The site on the sulfurtransferase TusA from Piscirickettsiaceae poses a mixed chemical problem: a binder must cover a nonpolar patch of cysteine, proline, leucine and valine while accommodating the aspartates and lysines beside it. All structures and effects described here are computed, not measured, and real binding may differ.

Target sequence: MKSPFLLDVKKLPCPLPLVKLKKALAEVDIHQQNIQLSVTDKSALKDIPAFCVSQGLVSSVVEDNDAEIVFLISAKG

Starting minibinder, 87 residues: SSNISIEDLKDVMFNMFPSEPLKKVLDKVNSLEELKKYIREFIEKEPSVFSEFFTRTLLKKFDKFEKEGEEGEKEILDWFAVTKENL

This is the structural model for those sequences.
């Protein structure tokens, strides 16, 4: 397993965080490399898990503080 | 400067949130005023198609369009033009 693909989308205006995540998923083999996503807007706590479920992916919050929310996104199974 | 047509805007929105109910609504839209009208109704009927962040942002921009006319319109068009460039 490769080290995570780091995707920093902090301070980007809507909808660029989701756009860039979709683009990364098209380029990264999620079975070989997790994605670590950094965002700032608290709506991500609902939006990222919902998007990941829709794509058959697993997401977990690995950091949630005043500066950022960090997700680890991985393939199922 | 931004030169995005209403048809480009519709294509961007569908690319972000592909769904048949959204497509049917977008097929009725031929202007930014119609987009505002029909998408507000659509959000109430189909609240899960858009992400929460996108919904909040879009409704704020529709409100600004109502208050500020051409300046609000330019802001919406610029927003979708930037999004298109990043697809």

Each mutant carries one swap and is compared with the incumbent, the best design so far, initially the starting sequence. Swaps are always in the binder.

The first mutant takes Arg56 to Tyr; relative to the incumbent, predicted binding deteriorates sharply. Arg56, in helix 4, forms a salt bridge with target Asp41, whereas the mutant cannot be placed reliably on the target. Tyrosine has no positive charge, so loss of the ion pair is a likely cause.

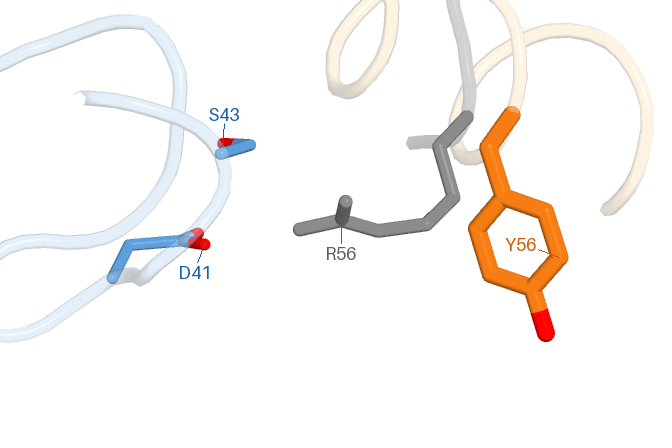
Arg56 to Tyr, with the old side chain in gray, the new one in orange, and target Asp41 and Ser43 in blue. Throughout, dashed lines are the polar contacts of just the one model drawn; the description keeps to bonds found in a majority of the models.

Under Thr57 to Met, modelled affinity moves far downward. Thr57, also in helix 4, rests against target Cys14. The mutant's binding geometry is uncertain, but the longer methionine may not fit a space that suits threonine.

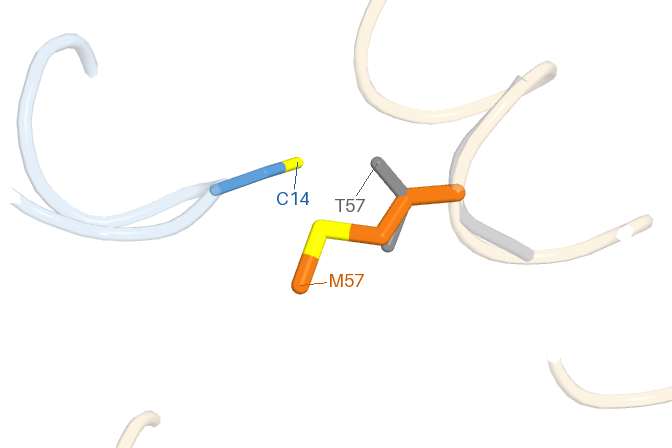
Thr57 to Met beside target Cys14, with the mutant overlaid on the incumbent's pose.

It seems from the prediction that Asn86 to Tyr is highly unfavorable to binding. Asn86, in helix 5, lies against target Leu16, and no dependable complex emerges after the swap. Although an aromatic ring can pair well with leucine, it may be too bulky here.

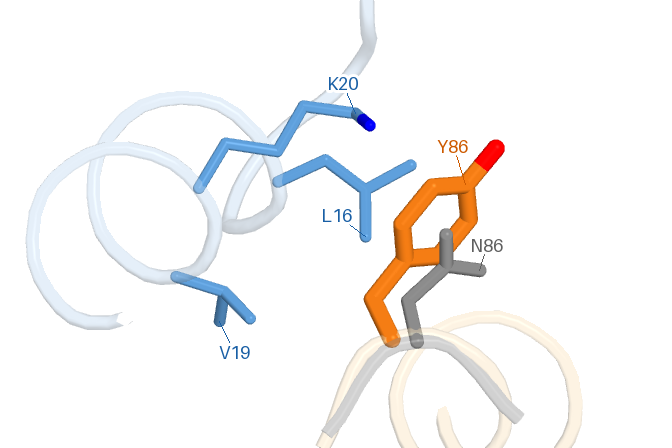
Asn86 to Tyr, with target Leu16, Val19 and Lys20.

For Thr83 to Phe, computed binding to the target is much lower. Thr83 in helix 5 meets the ring of target Pro15, while the mutant has no well-defined docking position. A large side chain at this close contact plausibly holds the helix away from the target.

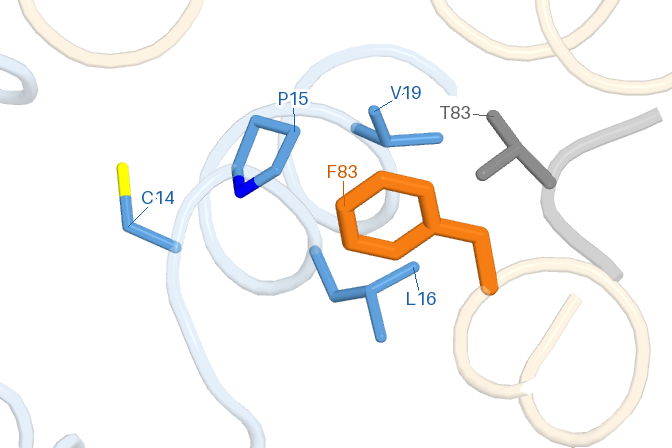
Thr83 to Phe, with target Cys14, Pro15, Leu16 and Val19.

Against the incumbent, the Met16 to Gly mutant is expected to bind far more weakly. Met16, in helix 1, touches target Pro15, Leu18 and Val19 and makes a backbone hydrogen bond to target Lys22; the mutant's contacts cannot be assigned. Glycine removes the nonpolar side chain and may also loosen the helix.

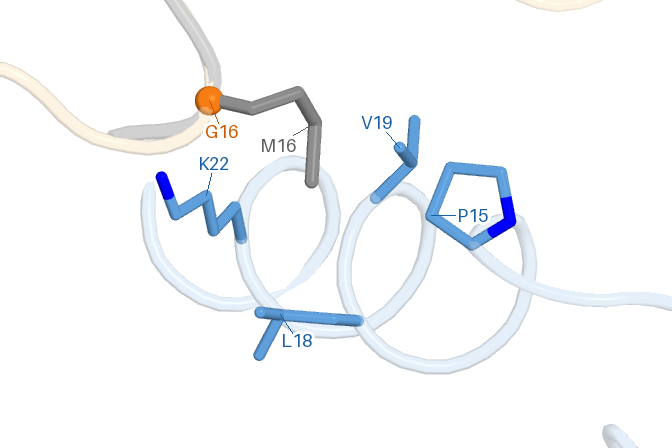
Met16 to Gly, superposed on the incumbent's pose, with target Pro15, Leu18, Val19 and Lys22.

With Glu52 to Pro in place, predicted binding falls steeply. Glu52, in helix 4, contacts target Ser43 and forms a backbone hydrogen bond to target Asp47, despite the nearness of the two negative charges. The mutant's placement is unresolved. Proline lacks an amide hydrogen and restricts the backbone, either of which could disrupt this arrangement.

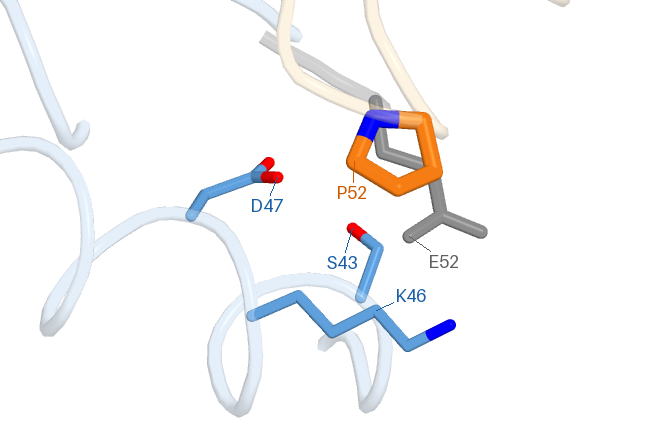
Glu52 to Pro, with target Ser43, Lys46 and Asp47.

The next mutant takes Ser51 to Arg; relative to the incumbent, modelled binding deteriorates greatly. Ser51 sits in a loop against target Asp47. Arginine could in principle pair with that carboxylate, yet no trustworthy interface results, suggesting that space matters more than charge here.

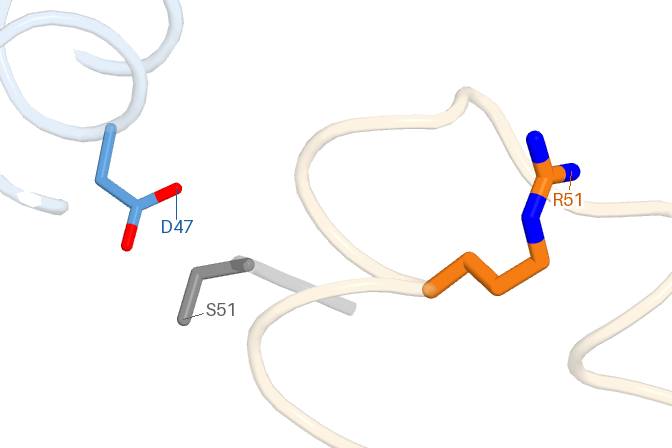
Ser51 to Arg near target Asp47, with the mutant mapped onto the incumbent's pose.

Under Glu52 to Asp, computed affinity drops a long way. The contacts with target Ser43 and Asp47 give way to an uncertain binding mode. Aspartate keeps the charge but is shorter and less suited to helices. Together with the proline result, this suggests a need for glutamate's reach or the backbone shape it supports.

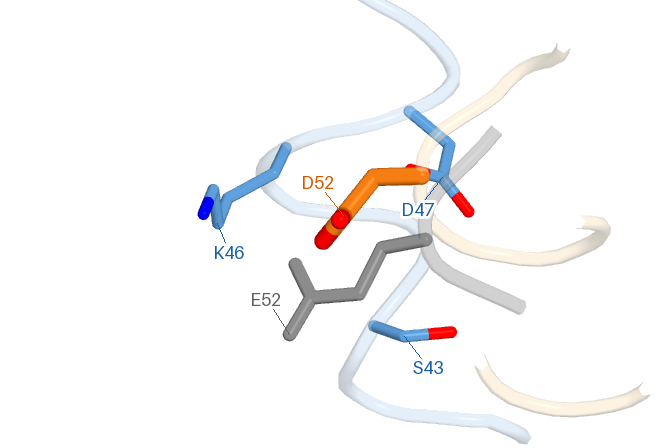
Glu52 to Asp, with target Ser43, Lys46 and Asp47.

Leu87 to Asp, when placed in the incumbent, appears strongly unfavorable to predicted binding. The binder's terminal leucine leans on target Val19, and the mutant finds no clear seat on the target. A carboxylate is costly to strip of water and is probably a poor partner for valine.

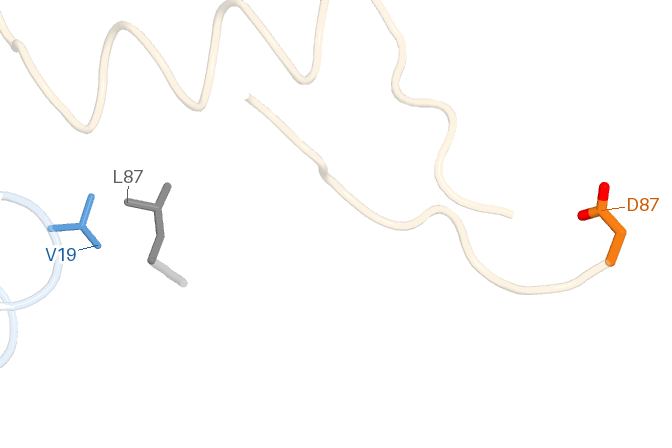
Leu87 to Asp beside target Val19, overlaid on the incumbent's pose.

For Ser51 to Asn, expected binding is far lower. Serine's contact with target Asp47 has no reliable counterpart in the mutant. Asparagine is neutral and only modestly larger, so the result strengthens the inference from arginine that room is limited.

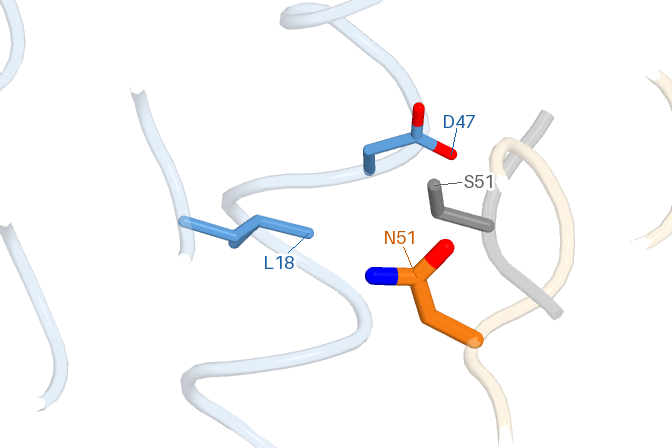
Ser51 to Asn, with target Leu18 and Asp47.

Compared with the incumbent, the Phe17 to Ala mutant is predicted to bind much more weakly. Phe17, in the loop after helix 1, covers target Leu18, and without it the complex is poorly defined. A methyl group presumably cannot replace the ring's nonpolar surface.

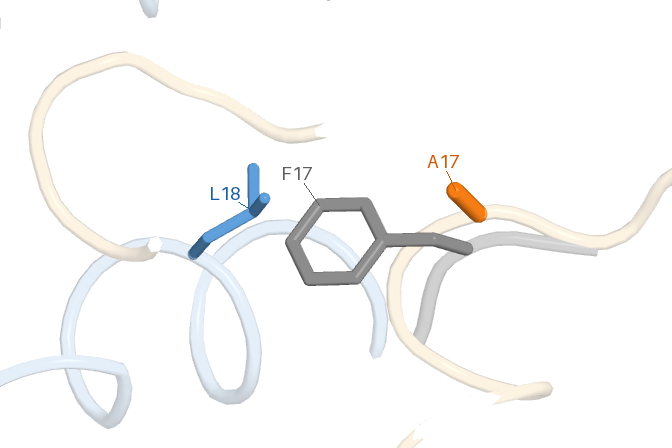
Phe17 to Ala near target Leu18, superposed on the incumbent's pose.

With Ser51 to Tyr in place, modelled binding falls heavily. Where serine nestles against target Asp47, tyrosine leaves the binder's position in doubt. Charged, amide and aromatic replacements all fare alike, and their greater size is the simplest shared explanation.

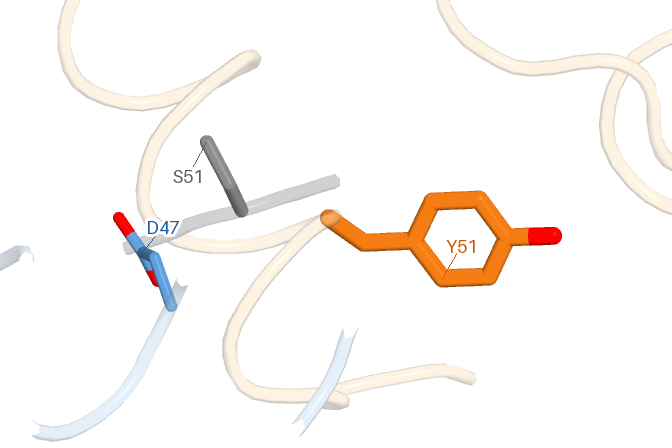
Ser51 to Tyr near target Asp47, with the mutant set on the incumbent's pose.

Another mutant takes Leu9 to Ile; relative to the incumbent, predicted binding improves. Neither residue at this helix 1 position keeps a consistent contact with the target, so the contacts do not explain the gain. Altered packing within the binder is one possibility. This mutant becomes the incumbent, and Ile9 is carried forward.

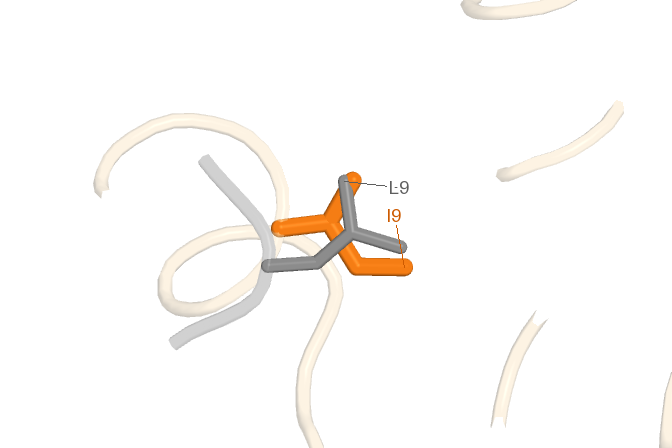
Leu9 to Ile, with no target residue near enough to be drawn.

Under Met16 to Leu, computed affinity moves far upward. Methionine reaches target Pro15, Leu18 and Val19, whereas the binder's new Leu16 lies against Pro15 alone. The backbone hydrogen bond to target Lys22 persists, and neighboring binder Asn15 gains one to the same lysine. Unlike glycine, leucine retains nonpolar bulk and favors a helix, and its more compact shape may let the end of helix 1 settle against the target. The mutant carrying both Ile9 and Leu16 becomes the incumbent.

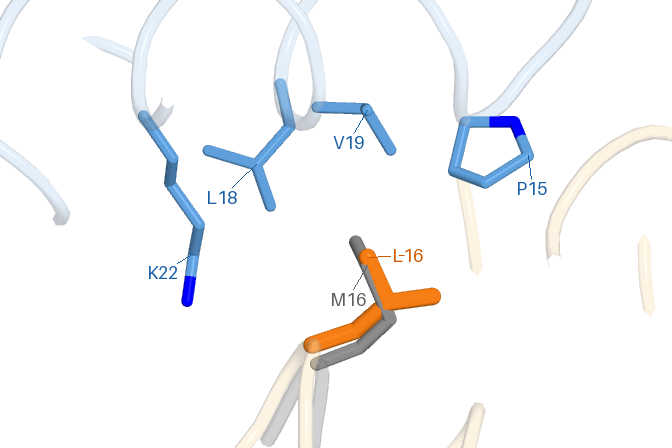
Met16 to Leu, with target Pro15, Leu18, Val19 and Lys22.

It seems that Lys24 to Glu is largely inconsequential for predicted binding. This helix 2 position has no persistent target contact before or after the swap, which probably explains why reversing its charge matters so little. The incumbent keeps Lys24.

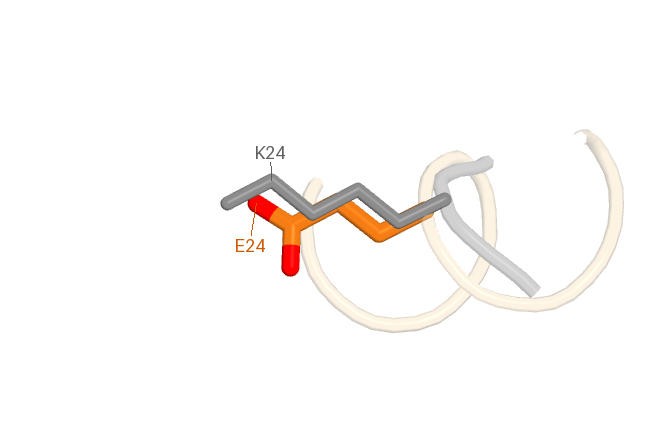
Lys24 to Glu, with no target residue within drawing range.

For Thr83 to Ile, modelled binding is much lower. Threonine contacts target Pro15, but the mutant yields no convincing bound arrangement. Isoleucine preserves the branching of threonine, yet like phenylalanine it adds bulk and removes the hydroxyl, and either change could be responsible. The incumbent stands.

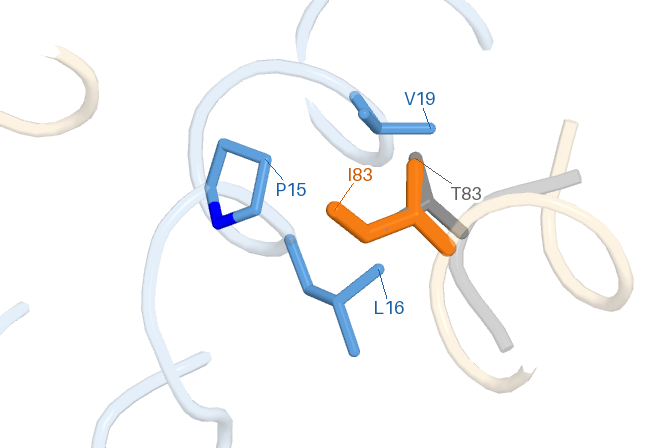
Thr83 to Ile, with target Pro15, Leu16 and Val19.

The best design of the series combines Leu9 to Ile with Met16 to Leu. It is predicted to bind far better than the starting design, and its interface is modelled with confidence.

Final sequence: SSNISIEDIKDVMFNLFPSEPLKKVLDKVNSLEELKKYIREFIEKEPSVFSEFFTRTLLKKFDKFEKEGEEGEKEILDWFAVTKENL

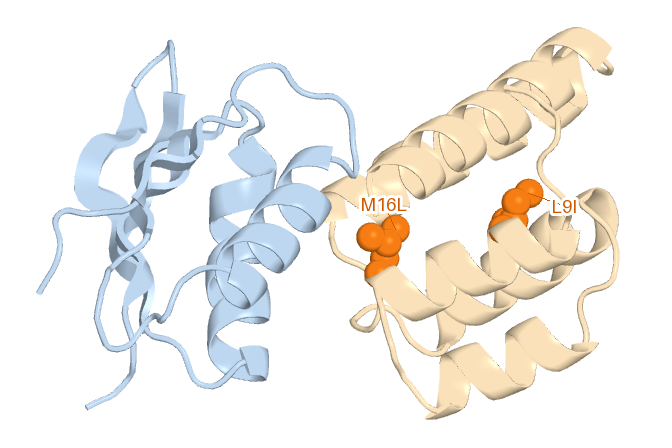
The whole final complex, with the target in pale blue, the binder in pale orange, and binder Ile9 and Leu16 as orange spheres.

Over the target's nonpolar patch, the predictions favor closely fitted hydrophobic side chains: binder Leu16 on target Pro15, binder Phe17 on target Leu18, and binder Leu87 on target Val19. Compact polar residues are preferred where binder Thr57, Thr83 and Asn86 meet target Cys14, Pro15 and Leu16, respectively. The binder's aromatic Phe53, Phe54 and Trp79 also gather around target Cys14, with Trp79 hydrogen bonding to its backbone, although no mutant tests them.

At the charged border, the predictions favor binder Arg56 opposite target Asp41, a small Ser51 beside target Asp47, and glutamate at position 52, which in the final complex forms a salt bridge with target Lys46. Backbone hydrogen bonds link binder Glu52 and Phe53 to target Asp47, binder Asn15 and Leu16 to target Lys22, and binder Asn86 to target Lys23. Away from the interface, isoleucine is preferred to leucine at binder position 9. The binder changes that the predictions argue against are added bulk at 51, 57, 83 or 86, loss of nonpolar surface at 16, 17 or 87, loss of the positive charge at 56, and proline or a shorter acid at 52.